Q: The target is a TetR/AcrR family transcriptional regulator from Alphaproteobacteria.

Target sequence: MTEKANLTPRDWVIAGLAALGEGGLDAVRVERLAKQLGTTKGSFYWHFADRPALLEAMLHLWEREGTAEPVAKAIAIADPAERLRQITKGALSVTGRGSSVGRAETALRAWAAQNSEVGQRFARIESERIAALSGALAALGYEAAEAGRLAKALYLTLIGLYSVRPYAPELAEDQALLDLVERVIAGAPGR

Starting minibinder: MSKNLSPFEQFELFAEAMAANGTKLTVEDFDYLFGSMEDDSEETRKARAEFRRLLEEREAADQ

Predicted structure:
Amino acid sequence: MTEKANLTPRDWVIAGLAALGEGGLDAVRVERLAKQLGTTKGSFYWHFADRPALLEAMLHLWEREGTAEPVAKAIAIADPAERLRQITKGALSVTGRGSSVGRAETALRAWAAQNSEVGQRFARIESERIAALSGALAALGYEAAEAGRLAKALYLTLIGLYSVRPYAPELAEDQALLDLVERVIAGAPGR
Amino acid sequence: MSKNLSPFEQFELFAEAMAANGTKLTVEDFDYLFGSMEDDSEETRKARAEFRRLLEEREAADQ
């Protein structure tokens, strides 16, 4: 197809997230994205007033698909052991995060470190992610303070896996976190 | 498996976990996270509405 008829705002946002993940904020350029999508800058301006509007839509999509939807999905799982497993598997899966959203995570974290408004959004997102883990652990029977500490430990293990993956892939073994989760389930009070 | 939780109990534990991390769950955050749940049974919709009302009351009391 020489041009995608009826490009949507989502098409631009996904392309922006992919560019962000590959080359950071400087890679998110309207002209470059238009070329990648096989369309024009005019098509962009039909959907977005400017580049900042695109960046805001990228953050919104990341918040929705990277956190809000997974958290809501997890809360719908009644069995707390299965909930913890599915949160962990979803977080480890590129498909579970959406490939463009998952690849953008490191670049979004770097942006958050340099921009206080993005940093506040990231902090809220991380609190929500940890709360989903902590709630599952508490439902397994862990005392609230311990559930919170275990949730943070599991979350930081996940962050560690993704952080070392580019240069030490042998350390970034998904099964290590999955095995840890099974030990935590087995060690729960009343098990 | 300690027990299966009702949807209301799940919202309670989530909010308590947020508070333990230093973040009070607002009505706005709650609507954003849970306003369009994929598996939205009548029980879940009722629990969401009831929990939302409690959050509203808490925010009013904090004024």

All structures and shifts in binding here are computed predictions, with no measurement to confirm them.

The binder's Leu33, in helix 2, rests against target Ala68 and Glu128. How would you characterise the effect of Leu33Met on binding?

A: Neutral: predicted binding is about the same, so the starting design remains the baseline. Methionine keeps both contacts and reaches target Val71. Binder Thr23 and Asp29 settle against target Arg124, and Asp29 is no longer near the like charge of target Glu128, yet none of this brings a clear benefit.

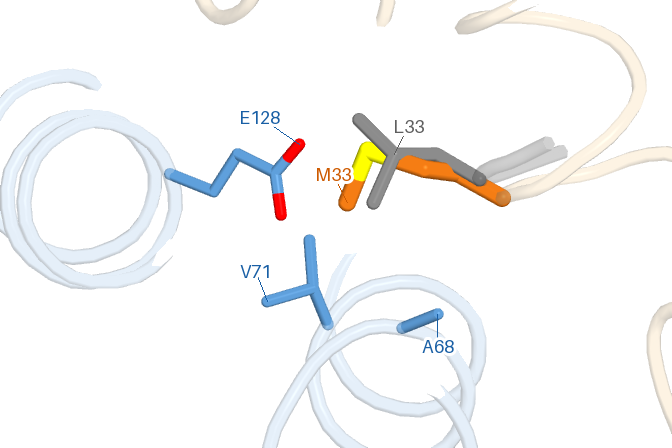
Leu33Met, with the old side chain in gray, the new one in orange, and target Ala68, Val71 and Glu128 in blue. The close-ups each come from a single predicted structure, whose polar contacts are dashed; the description keeps to bonds found in a majority of the models.

Q: Binder Tyr32, also in helix 2, lies against target Ala68 and hydrogen-bonds to the backbone of target Arg64. Is the Tyr32Gln mutant a stronger binder than the baseline, or a weaker one?

A: Neither; it is predicted to bind about equally, and tyrosine stays. Glutamine loses the hydrogen bond and only grazes target Glu63 and Ala68, while binder Leu33 gains contact with target Val71. The tyrosine's interactions seem dispensable.

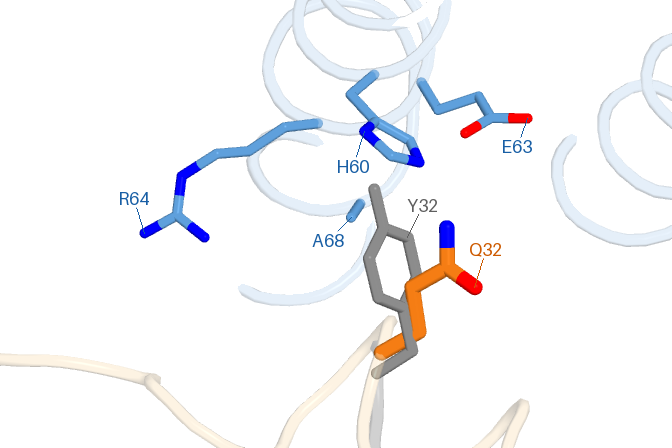
Tyr32Gln beside target His60, Glu63, Arg64 and Ala68.

Q: Leu33Phe replaces the binder leucine that meets target Ala68 and Glu128. Is it an improvement?

A: No, it is a large step backward in predicted binding and is dropped. The mutant cannot be placed reliably on the target, so its contacts are unknown. Since leucine and methionine both fit, the site probably accepts a flexible aliphatic chain more easily than a broad, rigid ring.

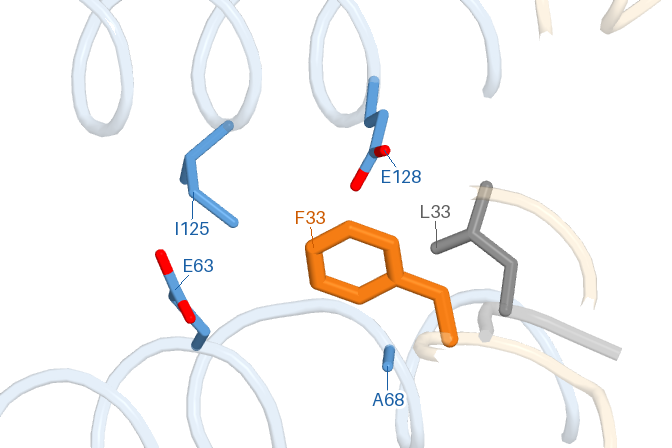
Leu33Phe with target Ala68, Glu128 and their neighbours.

Q: Met1, at the binder's N-terminus, has no lasting contact with the target. Does Met1Asn strengthen or weaken the complex?

A: It is predicted to do neither, and the baseline stands. Asparagine just brushes target Gly190, and this loop end is probably too loosely engaged to matter.

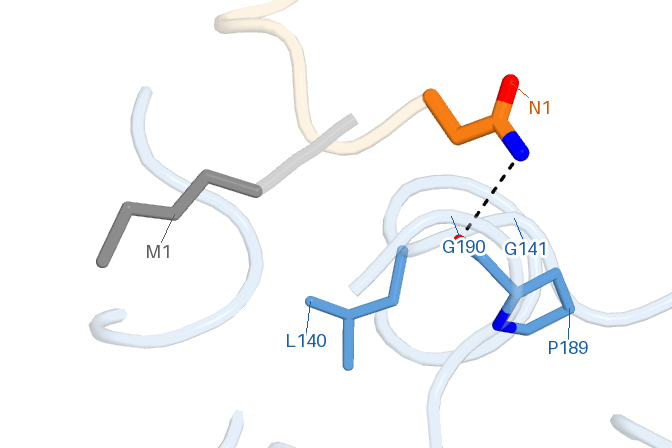
Met1Asn near target Leu140 and Gly190, with the old binder laid onto the new pose.

Q: Binder Leu5, in the same loop, sits against target Ala139. What effect does Leu5Met have?

A: A neutral one: computed binding is essentially unaltered, so leucine stays. Methionine meets the same alanine, suggesting that either hydrophobic chain covers its small methyl group adequately.

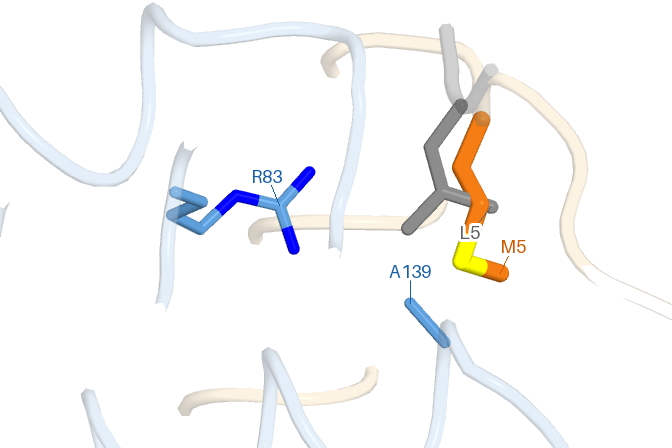
Leu5Met beside target Arg83 and Ala139.

Q: Phe34, in the binder's helix 2, nestles against target Val71, Ala72 and Ile75. Which better describes Phe34Tyr, a stronger binder or a weaker one?

A: A far weaker one in the prediction, so phenylalanine is retained. No dependable bound arrangement emerges. Tyrosine adds only a hydroxyl, which plausibly crowds this nonpolar patch or becomes buried without a hydrogen-bonding partner.

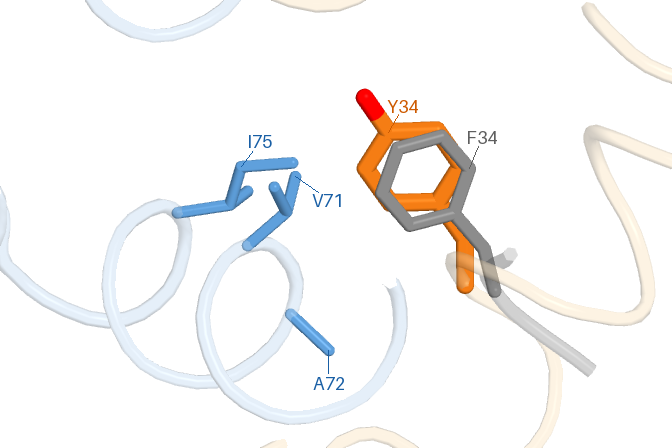
Phe34Tyr with target Val71, Ala72 and Ile75.

Q: In the binder's helix 1, Ala17 contacts target Ala131. Does Ala17Ile improve on the baseline?

A: No, it is a predicted step backward and is set aside. Its position on the target is uncertain, but a likely cause is that bulky, branched isoleucine needs more room than the two helices leave between them.

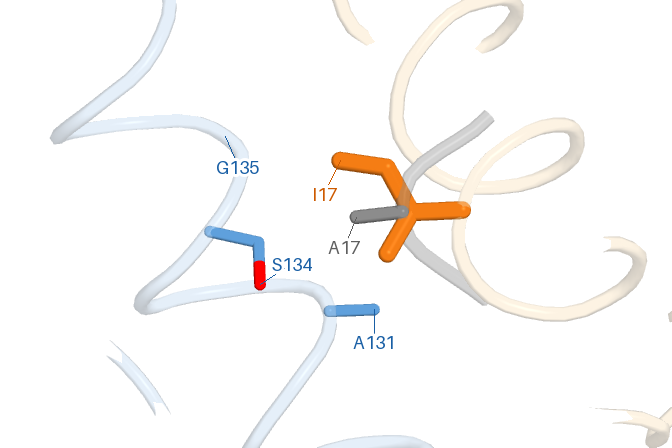
Ala17Ile facing target Ala131, Ser134 and Gly135.

Q: Ala17Gly changes that same binder alanine opposite target Ala131. Does it strengthen or weaken the complex?

A: It strengthens the modelled complex and becomes the baseline. Glycine only skims target Ala131 and Ser134, but binder Asn21 now hydrogen-bonds to both the backbone and side chain of target Ser127. The close approach of like charges between binder Asp29 and target Glu128 also disappears. Glycine usually costs helix stability, but removing the methyl may let this helix seat more closely, which would fit the isoleucine result too.

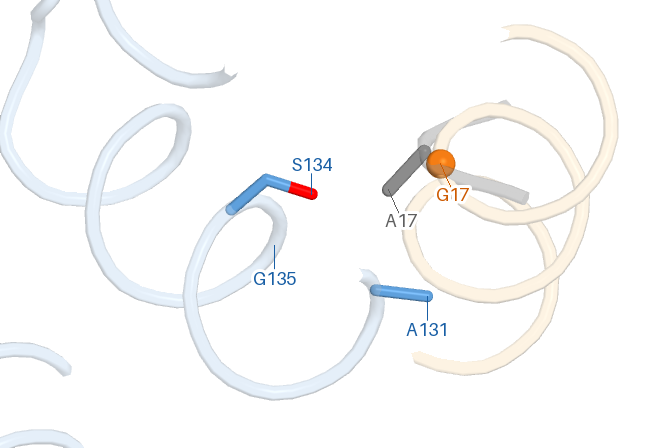
Ala17Gly facing target Ala131, Ser134 and Gly135.

Q: How would you characterise Asn21Met, which replaces the helix 1 asparagine bonded to target Ser127?

A: As neutral: expected binding hardly moves, and asparagine stays. Methionine gives up the hydrogen bonds and lies against target Ser127 and Ile130, so nonpolar contact may compensate for the lost polar bonds.

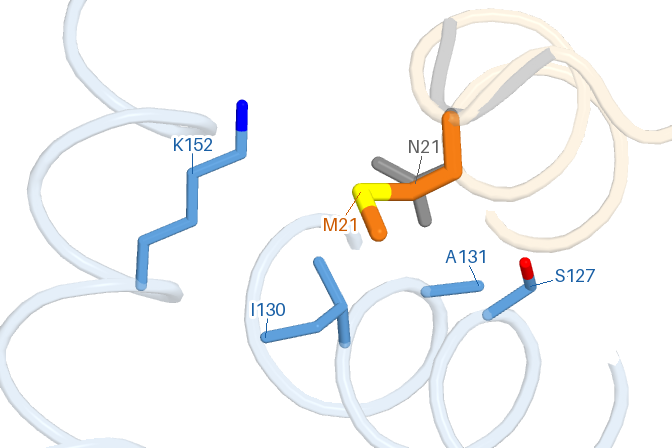
Asn21Met near target Ser127, Ile130, Ala131 and Lys152.

Q: Binder Glu38 is a loop residue with no consistent target partner. Is the Glu38Asp mutant stronger or weaker than the baseline?

A: Neither; predicted binding is equivalent, and the change is not kept. Aspartate finds no regular partner either. A salt bridge that the baseline forms between binder Asp29 and target Arg124 is lost, apparently at little cost.

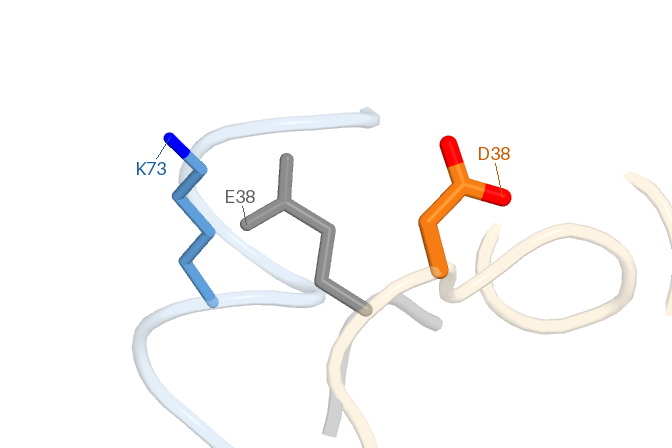
Glu38Asp shown with target Lys73.

Q: Next to it in the binder loop, Met37 lightly touches target Ala72, Ile75 and Ala76. Is Met37Ser an improvement?

A: No, predicted binding takes a step backward, so methionine remains. The short, polar serine makes no sustained contact. Methionine may help shield the edge of the hydrophobic patch, though such light contacts do not fully explain the loss.

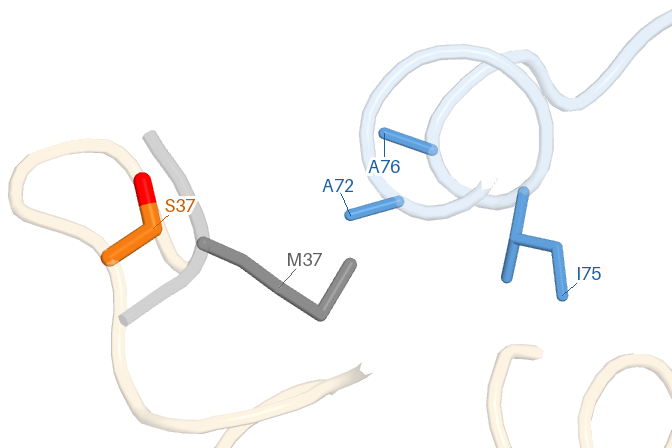
Met37Ser with target Ala72, Ile75 and Ala76.

Q: With Gly17 in the baseline, binder Leu5 still rests on target Ala139. Does Leu5Met strengthen or weaken this complex?

A: Neither, according to the prediction, and leucine again stays. Methionine keeps that contact and gains a backbone-to-backbone hydrogen bond with target Ala78, while a similar bond between binder Met1 and target Gly190 goes. The gain and loss may cancel.

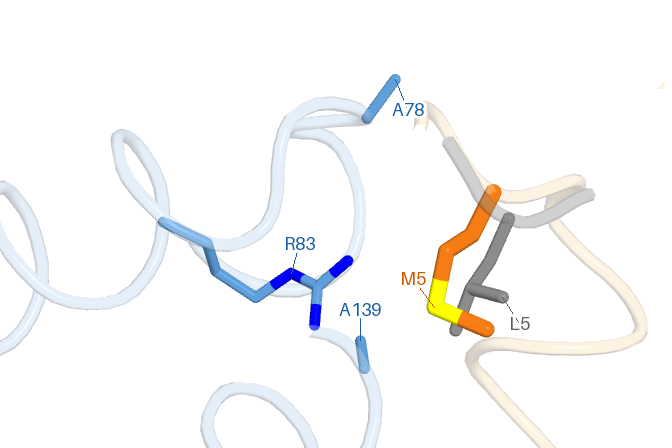
Leu5Met beside target Ala78, Arg83 and Ala139.

Q: Gln10, in the binder's helix 1, contacts target Ile75 and Arg83 and hydrogen-bonds to that isoleucine's backbone. What is the effect of Gln10Ser?

A: Very favourable: predicted binding improves greatly, and this mutant, which also carries Gly17, becomes the baseline. Serine trades the old contacts for a hydrogen bond to target Arg83. Binder Leu5 gains a backbone-to-backbone bond with target Ala78, and binder Leu13 meets target Gly135. The shorter side chain probably lets the helix and preceding loop draw closer while still offering the arginine a polar partner.

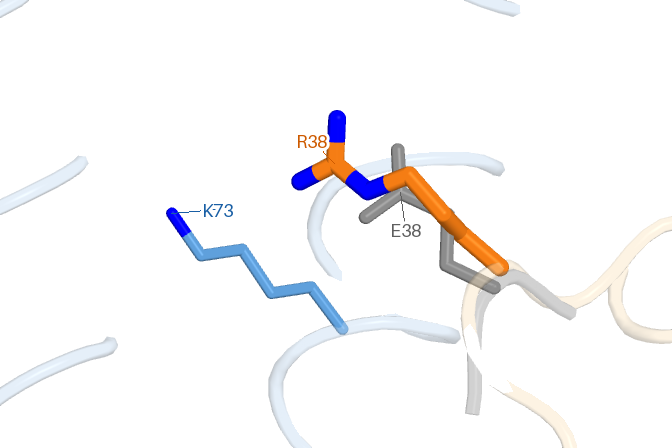
Gln10Ser with target Ile75, Ala78 and Arg83.

Q: Does any change come between that Leu5Met mutant and Gln10Ser?

A: Yes, Glu38Arg, which is compared with the earlier baseline carrying only Ala17Gly.

Q: It reverses the charge of binder Glu38, which has no regular target contact. Is that mutant stronger or weaker?

A: Neither; it is predicted to bind equivalently and is not kept. Arginine also stays unengaged, and binder Ser2 loses contact with target Leu140. Charge at position 38 seems to matter little.

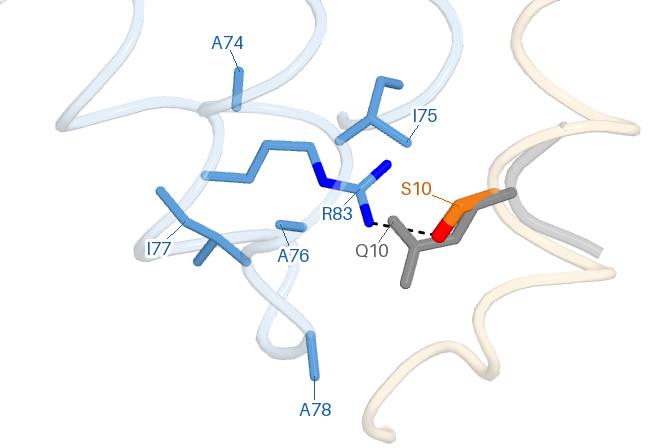
This close-up shows Gln10Ser with target Ile75, Ala78 and Arg83, whereas the preceding one in fact shows Glu38Arg with target Lys73.

Q: In the baseline with Ser10 and Gly17, binder Leu5 touches target Ala139 and bonds through its backbone to target Ala78. Is Leu5Pro an improvement?

A: No, it is predicted to be on par, so leucine stays. Proline has no backbone NH and the hydrogen bond disappears, but its ring lies against target Pro80 and Ala139, and binder Leu13 reaches target Ala138. The added packing may offset the loss.

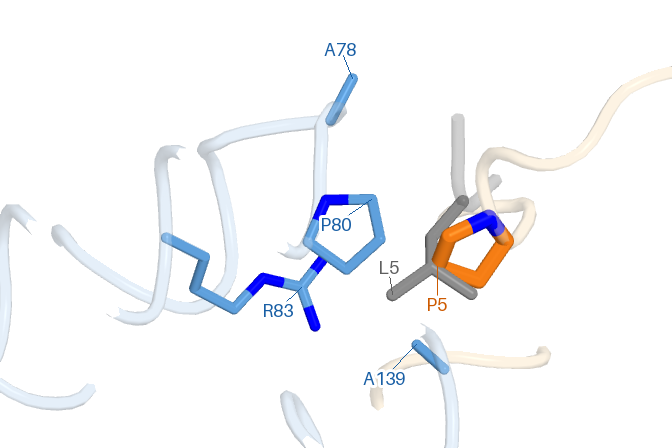
Leu5Pro with target Ala78, Pro80, Arg83 and Ala139.

Q: Which design comes out best overall?

A: Gln10Ser+Ala17Gly, which has a confidently modelled interface and is predicted to bind far better than the start.

Its sequence: MSKNLSPFESFELFAEGMAANGTKLTVEDFDYLFGSMEDDSEETRKARAEFRRLLEEREAADQ

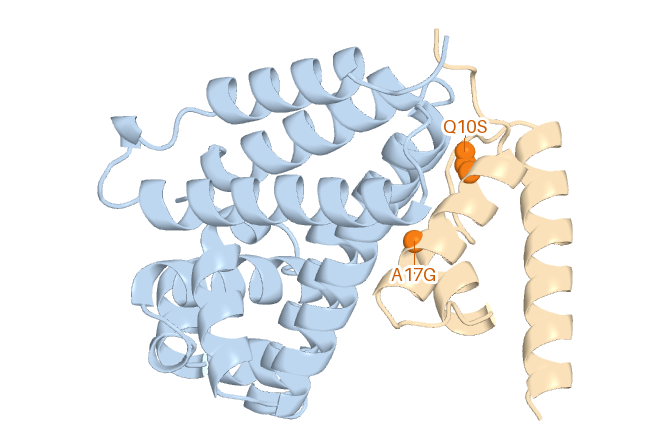
The whole final complex, with the target in pale blue, the binder in pale orange, and Gln10Ser+Ala17Gly marked by orange spheres.

Q: What does this target want from a binder?

A: The predictions favor hydrophobic cover over target Ala68, Val71, Ala72 and Ile75, supplied by binder Phe11, Phe14, Tyr32, Leu33, Phe34 and Met37. Binder Phe14 and Met18 also lie against target Glu128 and Ala131. Helix 1 does best with small residues at two places: serine at 10, bonding to target Arg83, and glycine at 17.

Other binder positions allow some choice: leucine or methionine at 33, asparagine or methionine at 21, and the alternatives tried at 1, 5, 32 and 38. The predictions argue against a phenyl ring at 33, an added hydroxyl at 34, branched bulk at 17 and a short polar side chain at 37.